Substitutions in a minibinder against peroxiredoxin sll1621

The starting design is a 66-residue minibinder that lays two helices against its target, peroxiredoxin sll1621 from Synechocystis sp. All structures and binding outcomes here come from computed models of the complex, not from measurement.

Target sequence: MTPERVPSVVFKTRVRDESVPGPNPYRWEDKTTEQIFGGKKVVLFSLPGAFTPTCSSNHLPRYEQLFEEFQALGVDDIICLSVNDAFVMFQWGKQIGADKVKLLPDGNGEFTRKMGMLVEKSNLGFGMRSWRYSMFVNDGKIEKMFIEPEFGDNCPVDPFECSDADTMLAYLKGAEAPGVSEPVKAFVG

Starting design: VDAYYERIIRRFERRLRRLARLLKRARRRVRESGSSADRDEYQRIQNEYYRLKYEYYDFELKYERQ

The predicted pose of the binder on its target:
């Protein structure tokens, strides 16, 4: 059951702080759901893990590439969420060159669990991770979700059919999803 | 609409439909076998499908801005 509103949690994040001496000017900062979503139009996408192939090659880079298109439609933030700690998310963001998309560590999996999207991926040695999905959130209200099919623990495949940036962008423009969003059904038809 | 544009679009769509069929079959094999080899093949086809899909969307976007 998809919730109407984003769940209230506290995210354990690290932020740059120039007052911290030495070569690592960063400190811990708690960020609440209200601080992240309150009063904002947010596109959030969640994925199984930082550094993994589909996430690194396709999902995150496309949202980064299309950031200005979303901004032109009134989106305030684009957020990439994963069940990974803040150190992993930070290094991944550097590797990808993600300057515009904000990387949000859900390292304890609490947001993901309360969203109903926490799944076992022990078939890959990942432990508990997020299912792949995207959503448009307006002042904390979930107005649209695109959840990848075949939801479940230890899914043998990694579907990537509807949570992509192009599908979300089309939705926000009031258009149908791009014409190849369900190509399998079109061919079986 | 430009005949050249339509020809390129139809070529993209044919290639995407073919990859979608291959992806469907690869997905089924993974579900039936659970093997690492079938999982690797599924991922290879999926990456090719999305690379082509992004090329198609970028082509559409570029044409709209002409």

On helix 1, binder R27 forms salt bridges with target E150 and E161, while binder V30 rests on target P156 and V157. On helix 2, binder Q46 and Y50 hydrogen-bond to the target's loop backbone between D158 and E161. Farther along, binder D58 and R65 pair with target R62 and E69, respectively.

Each step modifies the best design so far, called the reference, and is compared with it. Residues belong to the binder unless marked as the target's.

Step 1. Y57I replaces a helix 2 tyrosine lying against target D166 and P178. Swap in isoleucine and the design is predicted to bind much like the reference, which stays. I57 keeps both neighbours, suggesting that this packing does not require an aromatic ring.

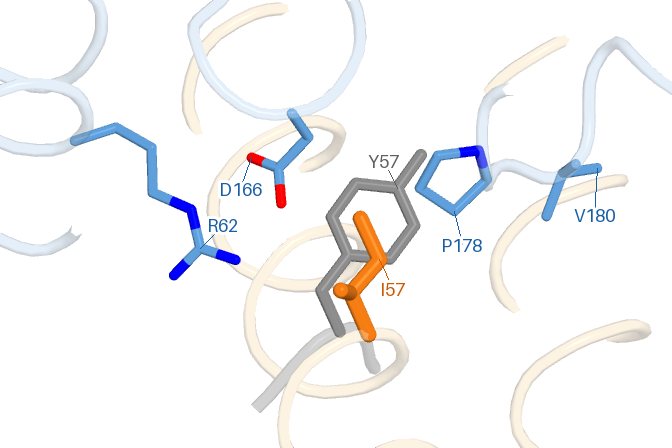
Y57I near target D166 and P178, with the old side chain gray, the new one orange and target residues blue. Dashes in these pictures mark polar contacts in a single prediction; the text goes by what most predictions agree on, which may be fewer bonds.

Step 2. V30M, R31Y and Q46H come together. V30 touches target P156 and V157, R31 pairs with target E150, and Q46 hydrogen-bonds to the backbone of target D158. Predicted affinity is diminished versus the reference, and the set is dropped. The model cannot place this variant reliably, so no contacts explain the loss.

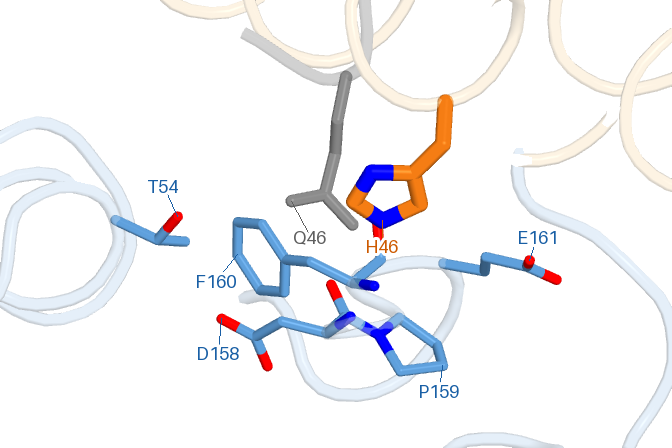
Q46H with target D158, P159, F160 and E161.

Step 3. R39K changes a helix 2 arginine that leans on target L124. The computed verdict is essentially unchanged binding, so the reference stands. Lysine preserves the positive charge, which may be why it is tolerated, but the pose is too uncertain to assign contacts.

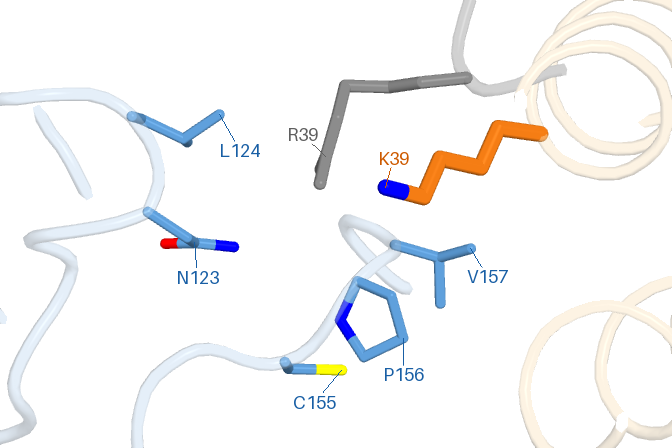
R39K with target L124, P156 and V157.

Step 4. R17M removes a charge from helix 1, where the arginine meets target F187. Predicted binding stays about level, and the substitution is not kept. M17 lies against target P183 and V184, while K24 picks up target F187, so one contact may simply stand in for another.

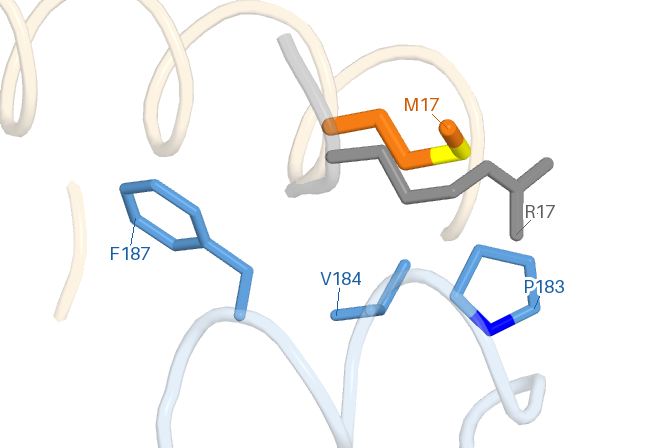
R17M with target P183, V184 and F187.

Step 5. R17L, R39Y and Q46F replace residues that contact target F187, L124 and the D158 backbone, respectively. With these swapped in, the design ends up a weaker predicted binder and is set aside. No dependable pose emerges, leaving the cause open.

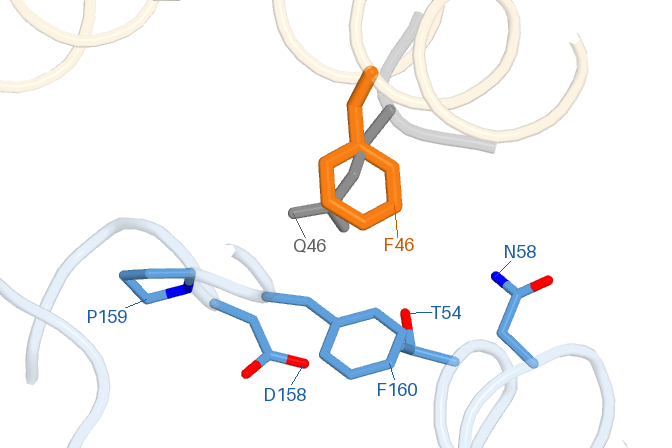
Q46F with target T54, D158, P159 and F160.

Step 6. K24M, Y54H and Y57L span both helices. K24 has no lasting partner, Y54 touches target R62 and hydrogen-bonds to the target's N58 backbone, and Y57 meets target D166 and P178. Modelled affinity is roughly retained, and the reference stays. M24 reaches target F187 and V188, while H54 and L57 keep the old packing, though the bond to target N58 disappears. Added hydrophobic contact need not bring a net gain.

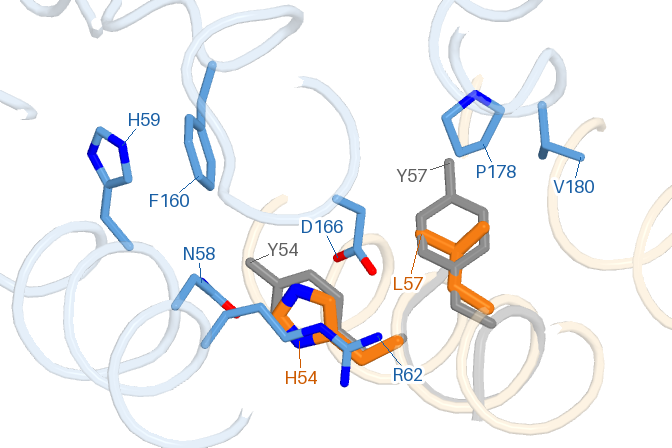
Y54H and Y57L with target N58, R62, D166 and P178.

Step 7. L61I alters a helix 2 leucine that only grazes target E69. The prediction is about the same binding as the reference, so leucine remains. The new pose is uncertain, but exchanging similar side chains at a marginal contact plausibly matters little.

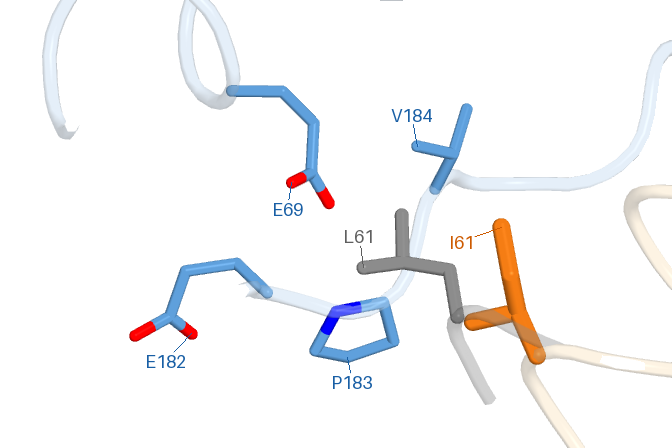
L61I with target E69, P183 and V184.

Step 8. L16I, R31K and Y50H are made together. L16 has no consistent contact, R31 pairs with target E150, and Y50 lies on target F160 while hydrogen-bonding to the backbone of target F160 and E161. Predicted binding goes up by a large margin, and this becomes the reference. The binder shifts, bringing E13, I16 and R17 against target P178. K31 keeps the salt bridge and adds packing against target E150 and P156. H50 retains its packing and backbone bond at target F160 and also touches target D164. The smaller side chains at 31 and 50 may let the helices settle better while preserving polar contacts, but no single substitution can be credited.

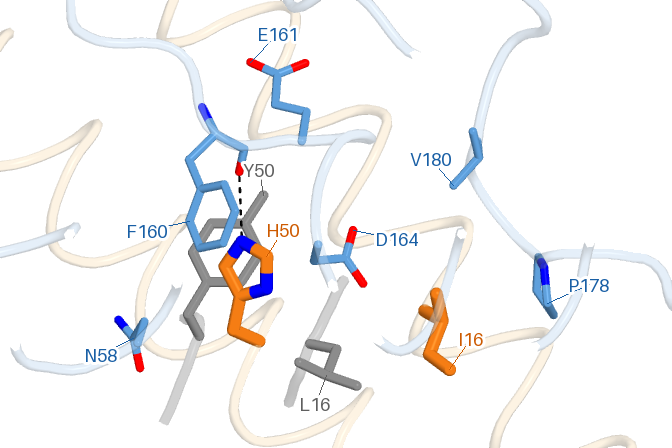
Y50H and L16I with target F160, E161, D164 and P178.

Step 9. Q46L replaces a glutamine that bonds to the backbone of target D158 and now also touches target F160. Swap in leucine and the design is expected to bind about as well as the reference, which is kept. L46 retains the packing but cannot make the hydrogen bond, suggesting that this bond is dispensable here.

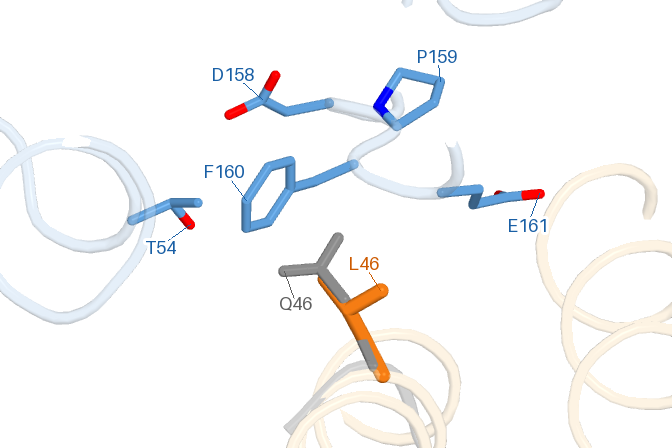
Q46L with target D158, P159 and F160.

Step 10. Y49Q, Y54D and D58Y all fall on helix 2. Y49 bonds to the backbone of target E161, Y54 bonds to target N58 and lies against target R62, and D58 forms a salt bridge with that arginine. Predicted affinity is greatly diminished, and the set is discarded. In the shifted pose, Q49 and Y58 have no stable partners, D54 only brushes target S57, and helix 1 loses its packing on target P178. Removing several neighbouring contacts at once probably unseats the binder.

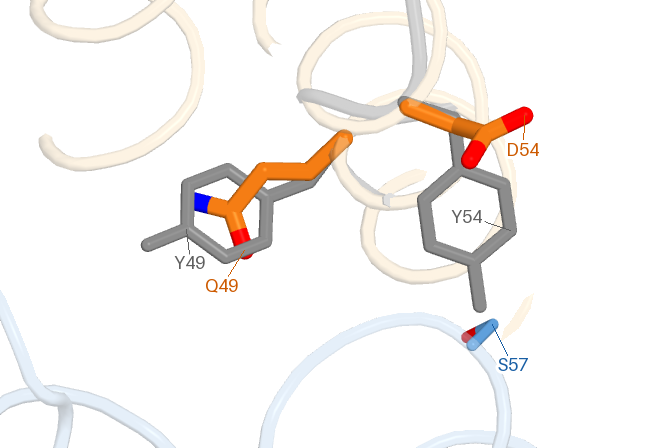
Y49Q and Y54D with target S57, the old binder laid onto the new pose.

Step 11. E13R, K31V and Y49L alter three contacts: E13 on target P178, K31 on target E150 and P156, and Y49 on target E161. The computed verdict is little change, so the reference holds. R13 gains a salt bridge to target E176, V31 touches target E150 without a charge to pair with it, and L49 has no steady partner. Gains and losses may cancel.

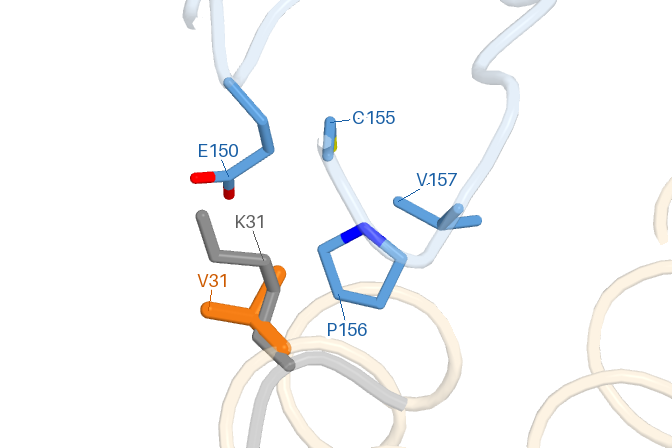
K31V with target E150, P156 and V157.

Step 12. Y57I returns, now replacing a tyrosine that rests on target D166 and A170. Predicted binding goes up slightly, and the substitution joins the reference. I57 packs against target D166 and F187. Meanwhile E13 and I16 leave target P178 for target A186, with I16 also meeting target F187. The two isoleucines seem to give the target's C-terminal tail a shared hydrophobic surface. This substitution makes no clear difference in step 1, so its value appears to depend on the surrounding design.

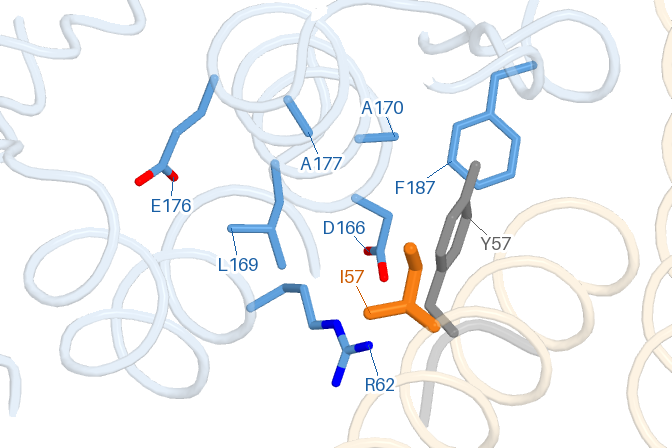
Y57I with target D166, A170 and F187.

Step 13. V30Y, Q43L and Q46L come as a set. V30 sits on target P156 and V157, Q43 skims target T54, and Q46 lies against target F160. Swap these in and the design ends up a weaker predicted binder, so none is kept. Y30 touches target V157 and bonds to the backbone of target P156, but the leucines make little contact. K31 and Y42 both lose target V157, and Y42 also loses target P159. The bulky Y30 may displace this loop, although its effect is not isolated.

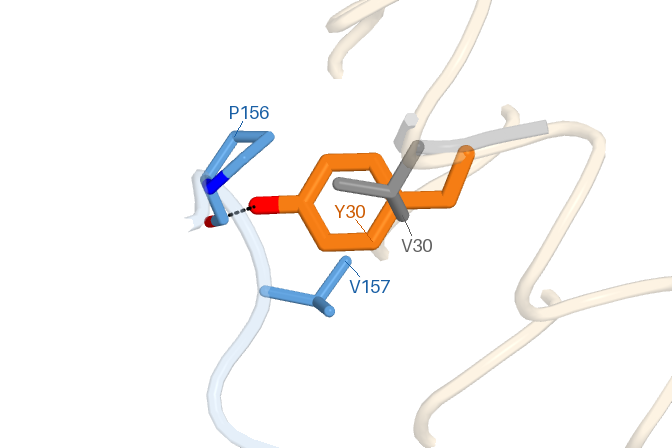
V30Y with target P156 and V157.

Step 14. D58Y, on its own, removes the aspartate paired with target R62. Predicted affinity is about retained, and the reference stays. Y58 only grazes target F187, and the pose shifts so that F12 meets that residue. The salt bridge thus seems replaceable, hinting that D58Y alone does not account for step 10, though the reference has since changed.

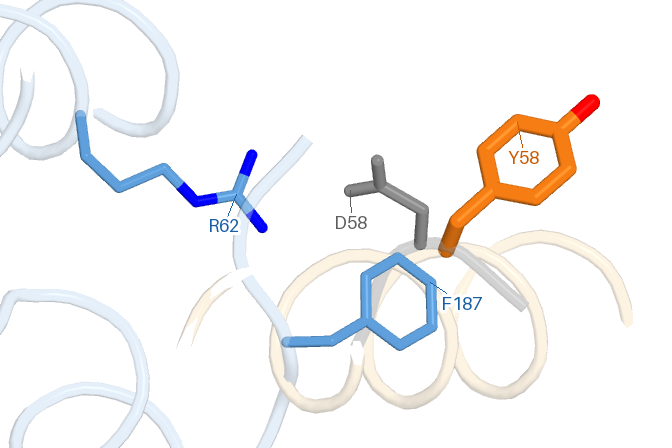
D58Y with target R62 and F187.

Step 15. Y54H replaces a tyrosine that hydrogen-bonds to target N58 and lies against target R62 and D166. The computed verdict is a slight improvement, making this the reference. H54 still packs against target R62, bonds to it through the binder's backbone, and hydrogen-bonds to target D166. A compact polar ring may suit the space between these opposite charges. The same substitution brings no net gain in step 6, where it has companions and makes no bond to target D166.

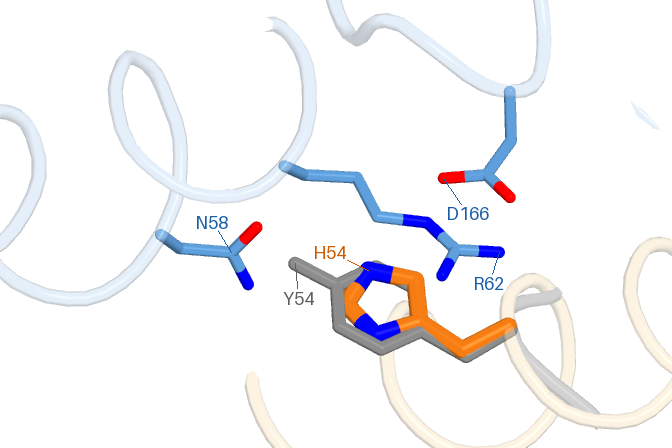
Y54H with target N58, R62 and D166.

Step 16. R28L, V30A and R39I are combined. R28 has no regular partner, V30 rests on target P156 and V157, and R39 just reaches target P156. Predicted binding stays put, and so does the reference. L28 brushes target E150, while A30 and I39 lightly touch target P156 and V157. Packing on target V157 thins, perhaps offset by new contacts such as a bond from Q46 to the backbone of target D158.

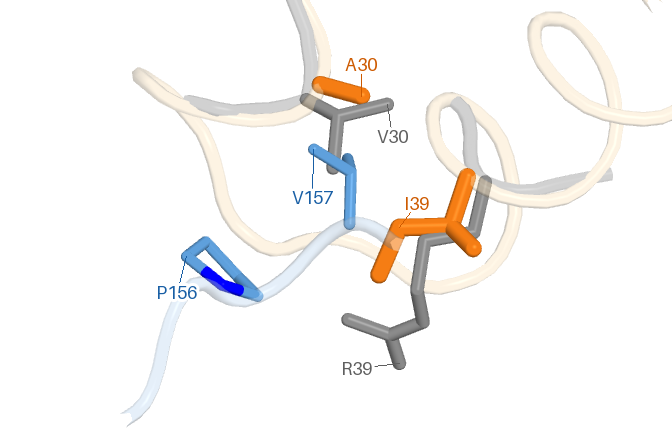
V30A and R39I with target P156 and V157.

The best design overall is the reference from step 15. It carries L16I, R31K, Y50H, Y54H and Y57I, has a confidently modelled interface, and is predicted to bind far better than the start.

Final design: VDAYYERIIRRFERRIRRLARLLKRARRRVKESGSSADRDEYQRIQNEYHRLKHEYIDFELKYERQ

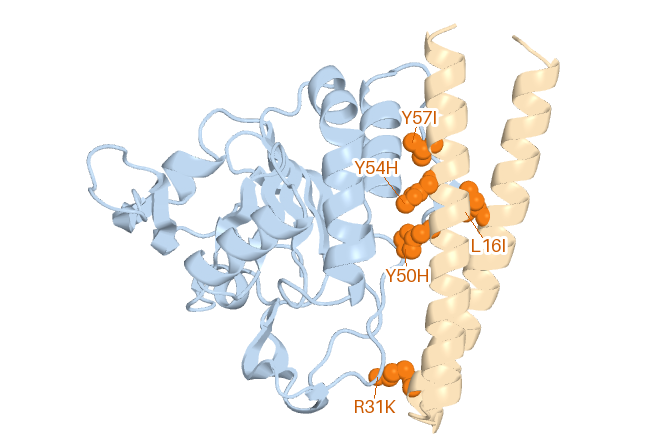
The final complex, with the target pale blue, the binder pale orange and side chains that differ from the start as orange spheres.

The predictions favor a binder that engages three regions of this target. The first is the target's acidic loop region from P149 to D164. Positive side chains at binder positions 27, 31 and 53 pair with its carboxylates, a small hydrophobic residue at 30 meets target P156 and V157, and Y42, Y49 and H50 hydrogen-bond to its backbone. The largest predicted gain comes with K31 and H50 here, together with I16.

The second is the target's helical surface around R62 and D166, where the predictions slightly favor histidine at binder position 54. Nearby, D58, E64 and R65 complement target R62, K173 and E69, although the first pairing appears replaceable. The third is the target's tail at A186 and F187, which the favored design meets with branched hydrophobic residues at 16 and 57, alongside Y56.

The predictions disfavor combining a bulkier residue at 30 with further changes along the loop, and stripping the contacts at 49, 54 and 58 together. Ring-bearing side chains at 46 also appear only in sets with weaker predicted binding. These cautions all come from grouped substitutions, so they apply more firmly to the combinations than to any one residue.